User: The target is a eukaryotic 14-3-3 domain-containing protein.

Target sequence: MKGDYYRYIAEFSTGEKRNKAADNADQAYKDATNIAQSELQVTHPIRLGLALNYSVFYYEVLNQPEEACKMARKAFEDAIAELDNVSEDSYKDSTLIMQLLRDNLTLWTSDQDGGDGAA

Starting nanobody, numbered sequentially like the target: ELQLVESGGGLVQAGGSLTVSCAASGDTSDIVSIGWSRQAPGKERELVAEIILGEVIKYADTVKGRFTISRDNAKNTLYLQMNSLKPEDTAMYYCAAKAYDDDGGREIHWGQGTQVTVSG

Backbone model:
Amino acid sequence: MKGDYYRYIAEFSTGEKRNKAADNADQAYKDATNIAQSELQVTHPIRLGLALNYSVFYYEVLNQPEEACKMARKAFEDAIAELDNVSEDSYKDSTLIMQLLRDNLTLWTSDQDGGDGAA
Amino acid sequence: ELQLVESGGGLVQAGGSLTVSCAASGDTSDIVSIGWSRQAPGKERELVAEIILGEVIKYADTVKGRFTISRDNAKNTLYLQMNSLKPEDTAMYYCAAKAYDDDGGREIHWGQGTQVTVSG
């Protein structure tokens, strides 16, 4: 599932409560990302899925669409560069998550930004 | 049953231009990438250009700046515009699609090819 809808509780909070929840989620994503980058190849479905979810967090919770696109694009382009090296067991899963990253990038960079209903 | 049919090959003078086409029919939903490879006489088949996930375009170094790959999604047709042709571009040009099957395995579908001959 694109995005983790339980994280949207932070989106409905306001003021200091939202900021604390968002900071805690951001730190959790950073920690997971550091582990995934040290342990997993750029094409690994878990690493790609984490990049997808973290980029959605940037877009929907942190309201940083440029950084969300940057994160998603880097994960997508790094995976493209190594796509020929993906194991047969992971090929479908990895390419499906890469398609989700591409779809979000397309939506987030459209000239109709005010209609971003994907979140 | 994905099918790929190339057309547009022929004889052209060095320095000239030619466009080859690849019509895709059948189930195209599982395509990860689609592109062009070529095989000159006595040589191994080599990648020329590829569109990956409808977004990323790669070219062989030998054709960068001279060849342009493009796609018409409404017609399910892939194009290769070849400019500034050289005799060493003479080859059979094949359309190829990389896809996954229901088991998640990798498969490659090839067309029958179209001959491009560059004289001079």

Reply: All structures and effects on binding here are computed from a model's assessment of the interface, not measured.

User: What does Y100->R + R106->Y do in the binder's CDR3?

Reply: Y100 rests against target Y91 and K92, while R106 touches Y91 and hydrogen-bonds with V86 and E88. Computed binding drops sharply, and no reliable pose emerges. Either mutation could be responsible.

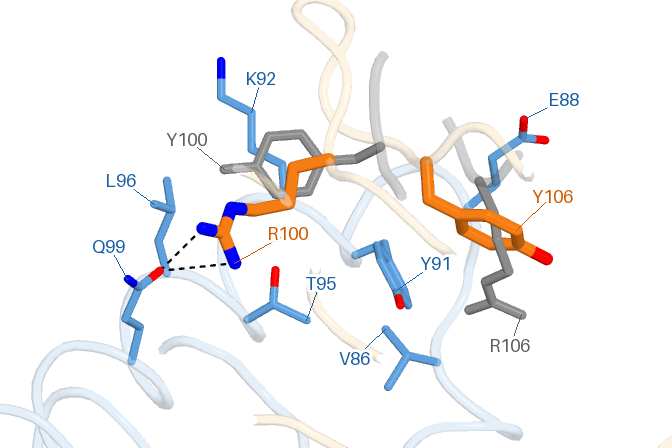
Y100->R + R106->Y near target E88, Y91 and K92, with old side chains gray, new ones orange and target residues blue. The close-ups each come from a single predicted structure, whose polar contacts are dashed; the text follows the consensus of the predictions, so the two can differ.

User: And G104->W, in the same loop?

Reply: G104 only grazes target E88, Y91 and K92. The variant is predicted to destabilize the complex greatly and cannot be placed with confidence. The loop may need glycine's small size or backbone freedom.

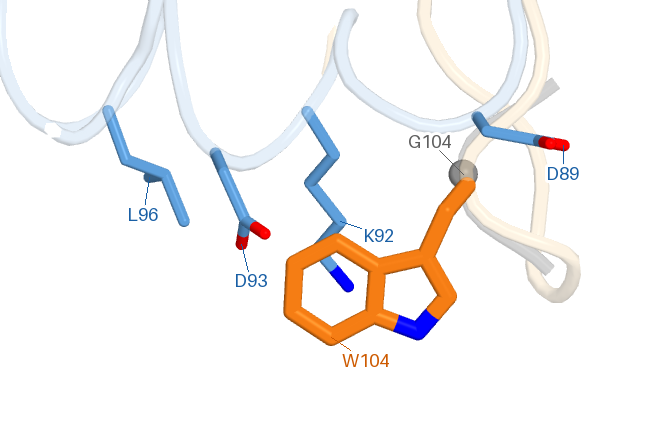
G104->W near target D89, K92, D93 and L96.

User: What about V32->L + I52->V?

Reply: V32 in CDR1 contacts target Y91 and T95, and I52 in CDR2 meets target I80. The pair is predicted to weaken binding severely, leaving the pose uncertain. Both residues stay hydrophobic, so shape probably matters at one or both sites.

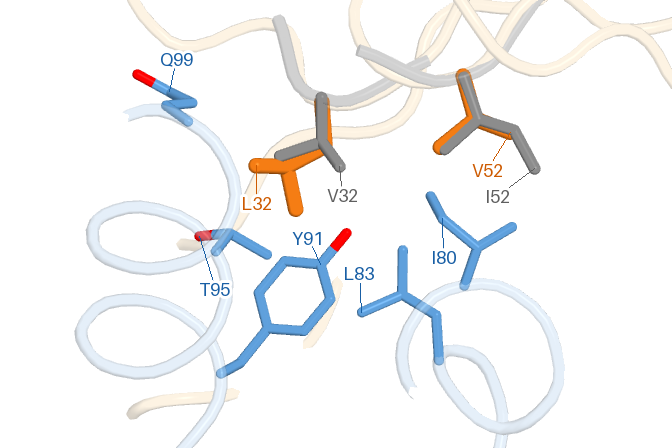
V32->L + I52->V laid onto the baseline pose, near target I80, Y91 and T95.

User: How does Y100->W fare?

Reply: It replaces the tyrosine lying against target Y91 and K92. Computed binding goes up, making this the baseline. Tryptophan keeps both contacts, reaches target L96 and hydrogen-bonds to T95. Those additions plausibly outweigh the loss of binder R106's bond to the target V86 backbone.

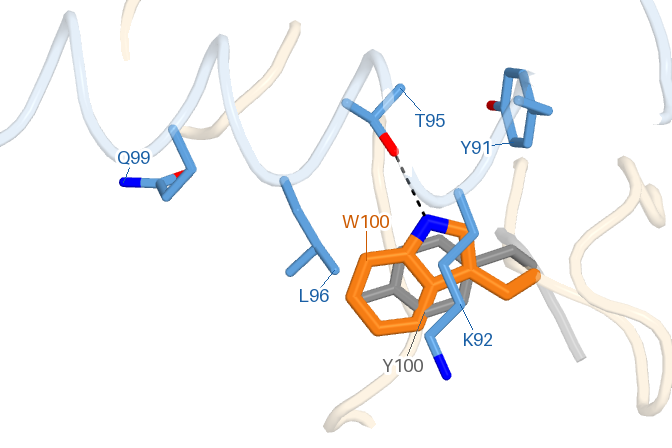
Y100->W beside target Y91, K92, T95 and L96.

User: And W100->L?

Reply: W100 engages target Y91, K92, T95 and L96. This mutation is predicted to weaken binding greatly. Leucine retains only Y91 and K92, apparently giving up the indole's reach and hydrogen bond with too little in return, although binder E55 now touches target F76.

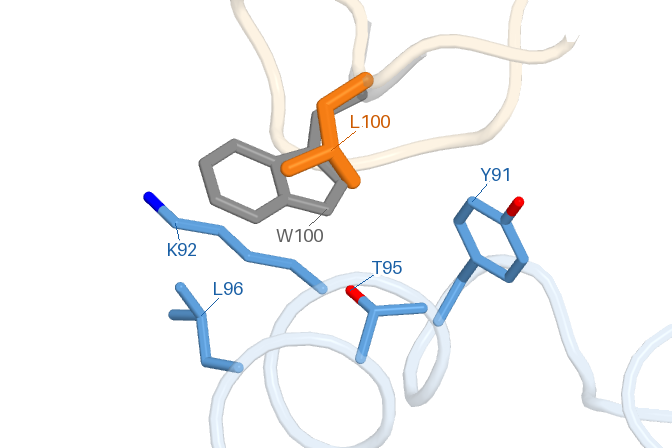
W100->L beside target Y91, K92, T95 and L96.

User: What happens with V32->F + E55->Y?

Reply: V32 sits against target Y91 and T95, and E55 in CDR2 against target R102. Computed binding falls steeply, with no dependable pose. An added ring may crowd the interface, but this variant cannot show which.

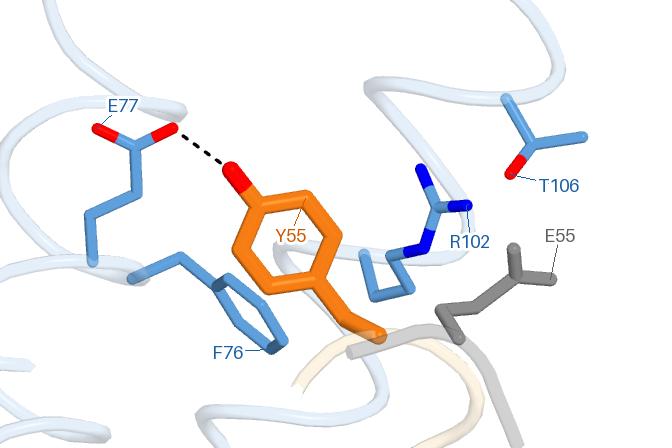
E55->Y near target F76, E77 and R102.

User: What about L53->F + W100->P?

Reply: In the baseline, L53 in CDR2 touches target F76 and M98, while W100 contacts Y91, K92, T95 and L96. The pair is predicted to stabilize the complex and becomes the baseline. F53 spreads across target F76, I80, T95, M98, Q99 and R102, its backbone hydrogen-bonding to R102. P100 keeps Y91 and K92, and binder E50 comes near the like-charged target D84. The phenyl ring may fill the helical surface better while proline stiffens CDR3, but neither can be credited separately.

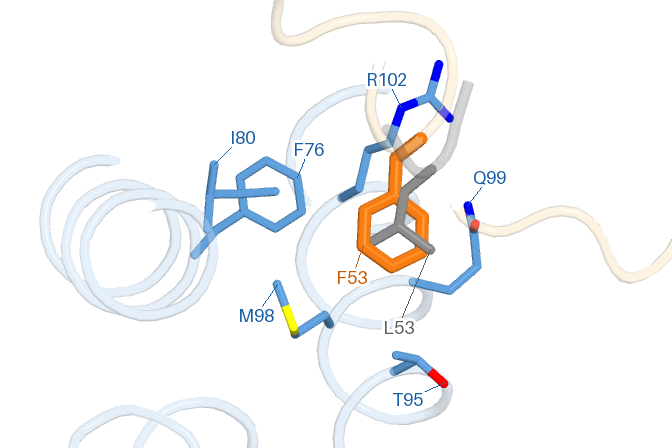
L53->F among target F76, I80, T95, M98, Q99 and R102.

User: What does G104->Y do?

Reply: G104 now shares a backbone-to-backbone hydrogen bond with target K92. Computed binding goes down. Tyrosine loses that bond and merely brushes target E88. This seems to cost more than is recovered as binder R106 regains its bond to target V86 and E50 leaves target D84.

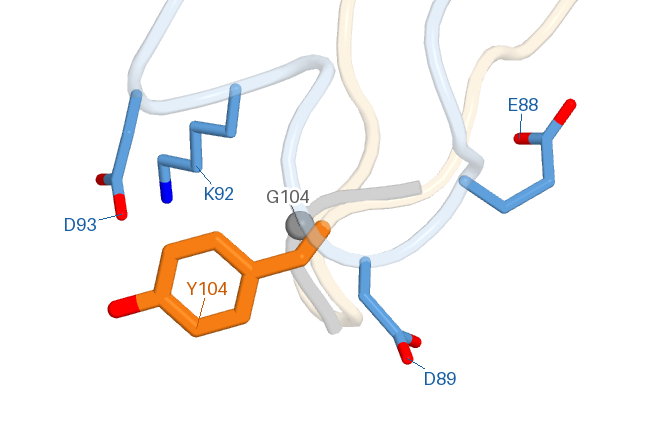
G104->Y near target E88, D89, K92 and D93.

User: And V56->I in CDR2?

Reply: V56 lies against target F76 and I80. Predicted binding is essentially unchanged, so the baseline stays. Isoleucine keeps only F76 while binder I52 picks up target L83, possibly an even trade.

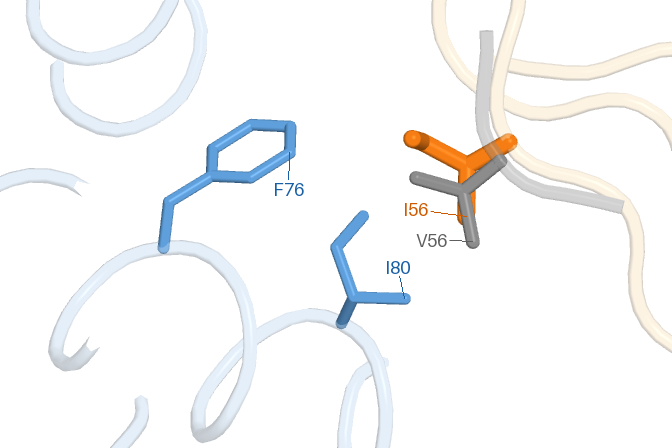
V56->I beside target F76 and I80.

User: How about K98->Y in CDR3?

Reply: K98 forms a salt bridge with target D84. The mutation is predicted to weaken binding. Tyrosine hardly reaches target Y91, so it probably removes a charge pair without supplying useful packing.

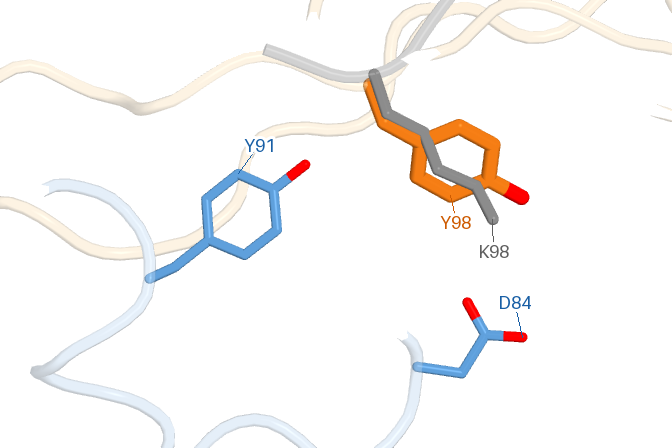
K98->Y near target D84 and Y91.

User: What comes of V56->Y?

Reply: The valine contacts target F76 and I80. Computed binding holds about level, and valine stays in the baseline. Tyrosine touches the same two residues, suggesting room for extra bulk but no reward for it.

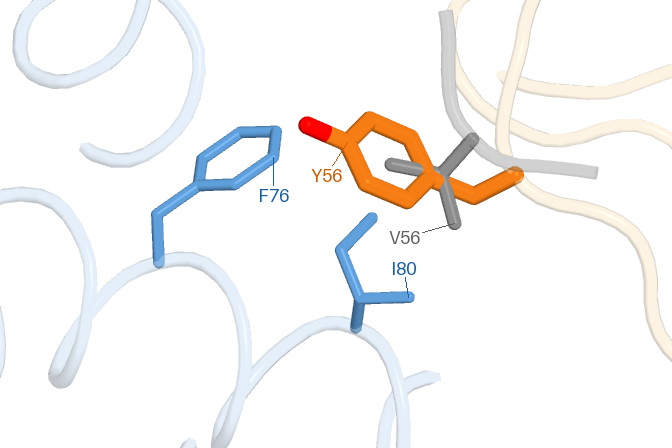
V56->Y beside target F76 and I80.

User: And V32->D?

Reply: V32 nestles against target Y91 and T95. This variant is predicted to destabilize the complex severely. Aspartate keeps both contacts and even hydrogen-bonds to Y91, but partly burying a charge likely costs more than that bond repays.

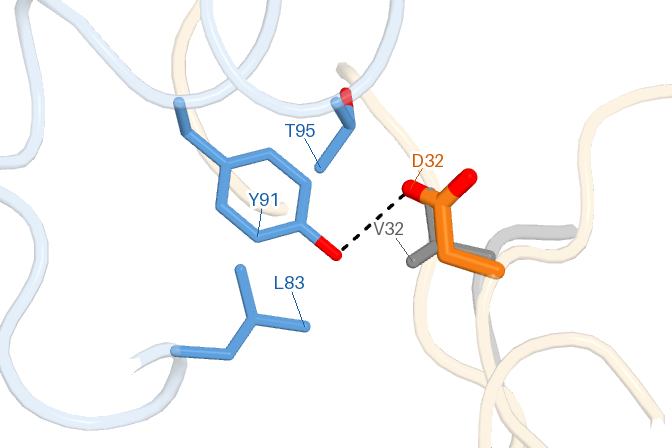
V32->D near target L83, Y91 and T95.

User: How does G104->L fare?

Reply: The glycine's backbone bonds to that of target K92. Computed binding drops a long way. Leucine only skims target E88, the bond disappears, and binder V32 loses target Y91. A side chain here may reshape the loop and disturb its neighbors.

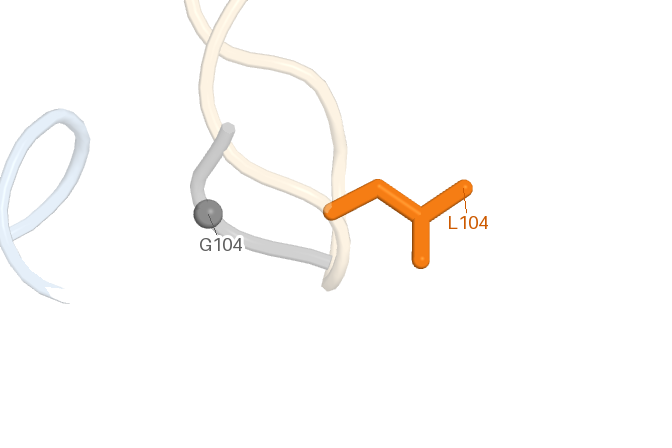
G104->L, with the old binder laid onto the new pose and no target residue close enough to draw.

User: What about D101->G in CDR3?

Reply: D101 makes only glancing contact with target K92. The mutation is predicted to strengthen binding and joins the baseline. Glycine has no steady target contact, and target D84 loses both its unfavorable proximity to binder E50 and its salt bridge with binder K98. The contacts do not clearly explain the gain; added flexibility may let the loop settle better.

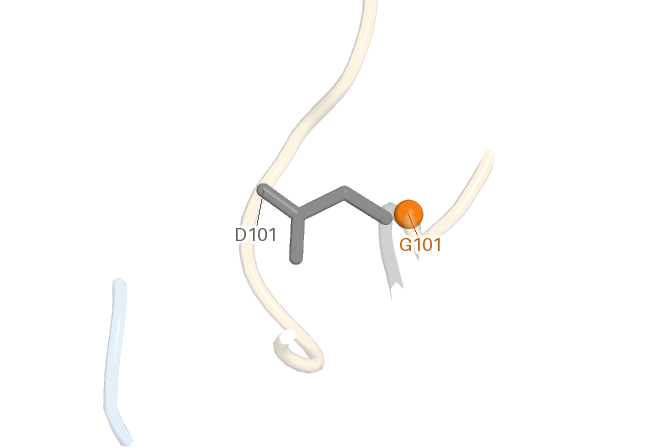
D101->G, with no target residue close enough to draw.

User: What does V32->F do on its own?

Reply: V32 still rests on target Y91 and T95. The mutation is predicted to weaken binding greatly, and the binder's placement becomes unreliable. The ring is probably too large for the space valine occupies.

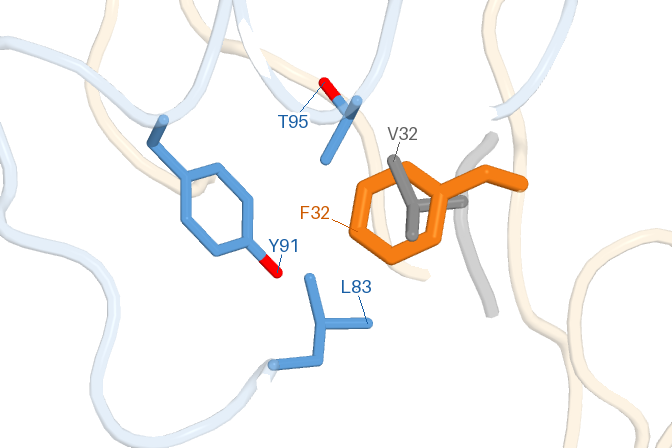
V32->F near target L83, Y91 and T95.

User: And A99->F + G104->E?

Reply: A99 in CDR3 scarcely meets target Y91, while G104 holds its backbone bond to target K92. Computed binding goes down sharply. F99 still only grazes Y91, and E104 has no lasting contact. Binder V32 and P100 both lose Y91, R106 loses a bond to the target L83 backbone, and E50 again nears target D84. Replacing G104 is a plausible cause, given the single mutations there, though F99 may contribute.

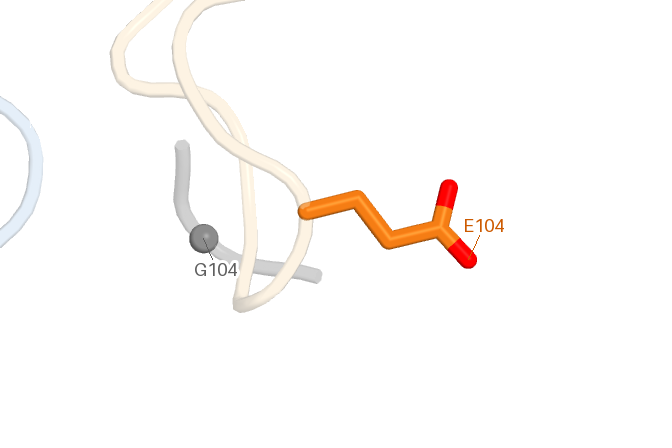
G104->E, with the old binder overlaid on the new pose and no target residue near enough to draw.

User: How about V32->N + P100->L?

Reply: V32 touches target Y91 and T95, and P100 lies against target Y91 and K92. The pair is predicted to destabilize the complex greatly. Asparagine hydrogen-bonds to Y91 but loses valine's packing, while leucine keeps both of proline's contacts. A polar group at 32, a looser backbone at 100, or both may be the cause.

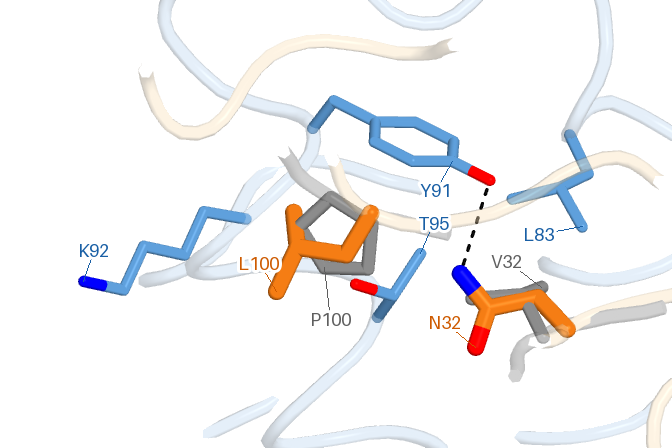
V32->N + P100->L near target L83, Y91, K92 and T95.

User: Which variant ranks highest overall?

Reply: The baseline carrying L53->F + Y100->P + D101->G relative to the start. Its computed binding is far better than the starting nanobody's, and its interface is predicted with moderate confidence.

Final sequence: ELQLVESGGGLVQAGGSLTVSCAASGDTSDIVSIGWSRQAPGKERELVAEIIFGEVIKYADTVKGRFTISRDNAKNTLYLQMNSLKPEDTAMYYCAAKAPGDDGGREIHWGQGTQVTVSG

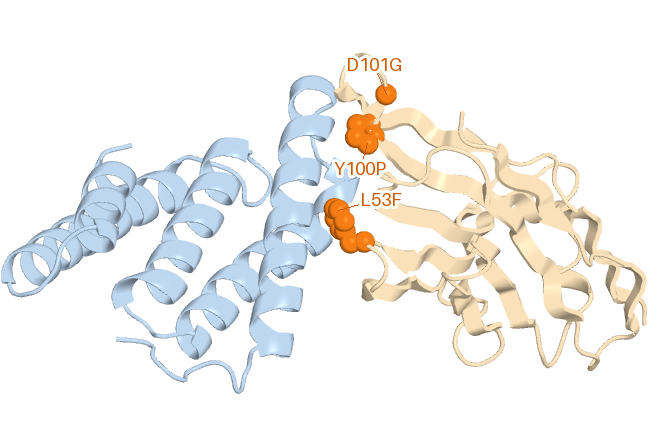
The final complex, with the target pale blue, the binder pale orange and side chains that differ from the start as orange spheres.

User: What does this target want from a binder?

Reply: The predictions favor hydrophobic cover for the target's helices. In CDR2, F53 spans target F76, I80, T95, M98 and Q99, supported by I52 against target I80 and a salt bridge from E55 to target R102. Binder position 56 accepts valine, isoleucine or tyrosine about equally. Position 32 favors compact, nonpolar valine against target Y91 and T95; every variant with a larger or polar residue there fares far worse.

In CDR3, position 100 covers target Y91 and K92, with tryptophan favored over tyrosine or leucine, and proline favored in combination with F53. Glycine is preferred over aspartate at 101, and G104 bonds to the target K92 backbone. Binder R106 lies against target Y91 and hydrogen-bonds to L83 and E88, though no variant isolates its contribution. The predictions argue against tyrosine at 98, leucine at 100, extra bulk or polarity at 32, and bulky or charged side chains at 104.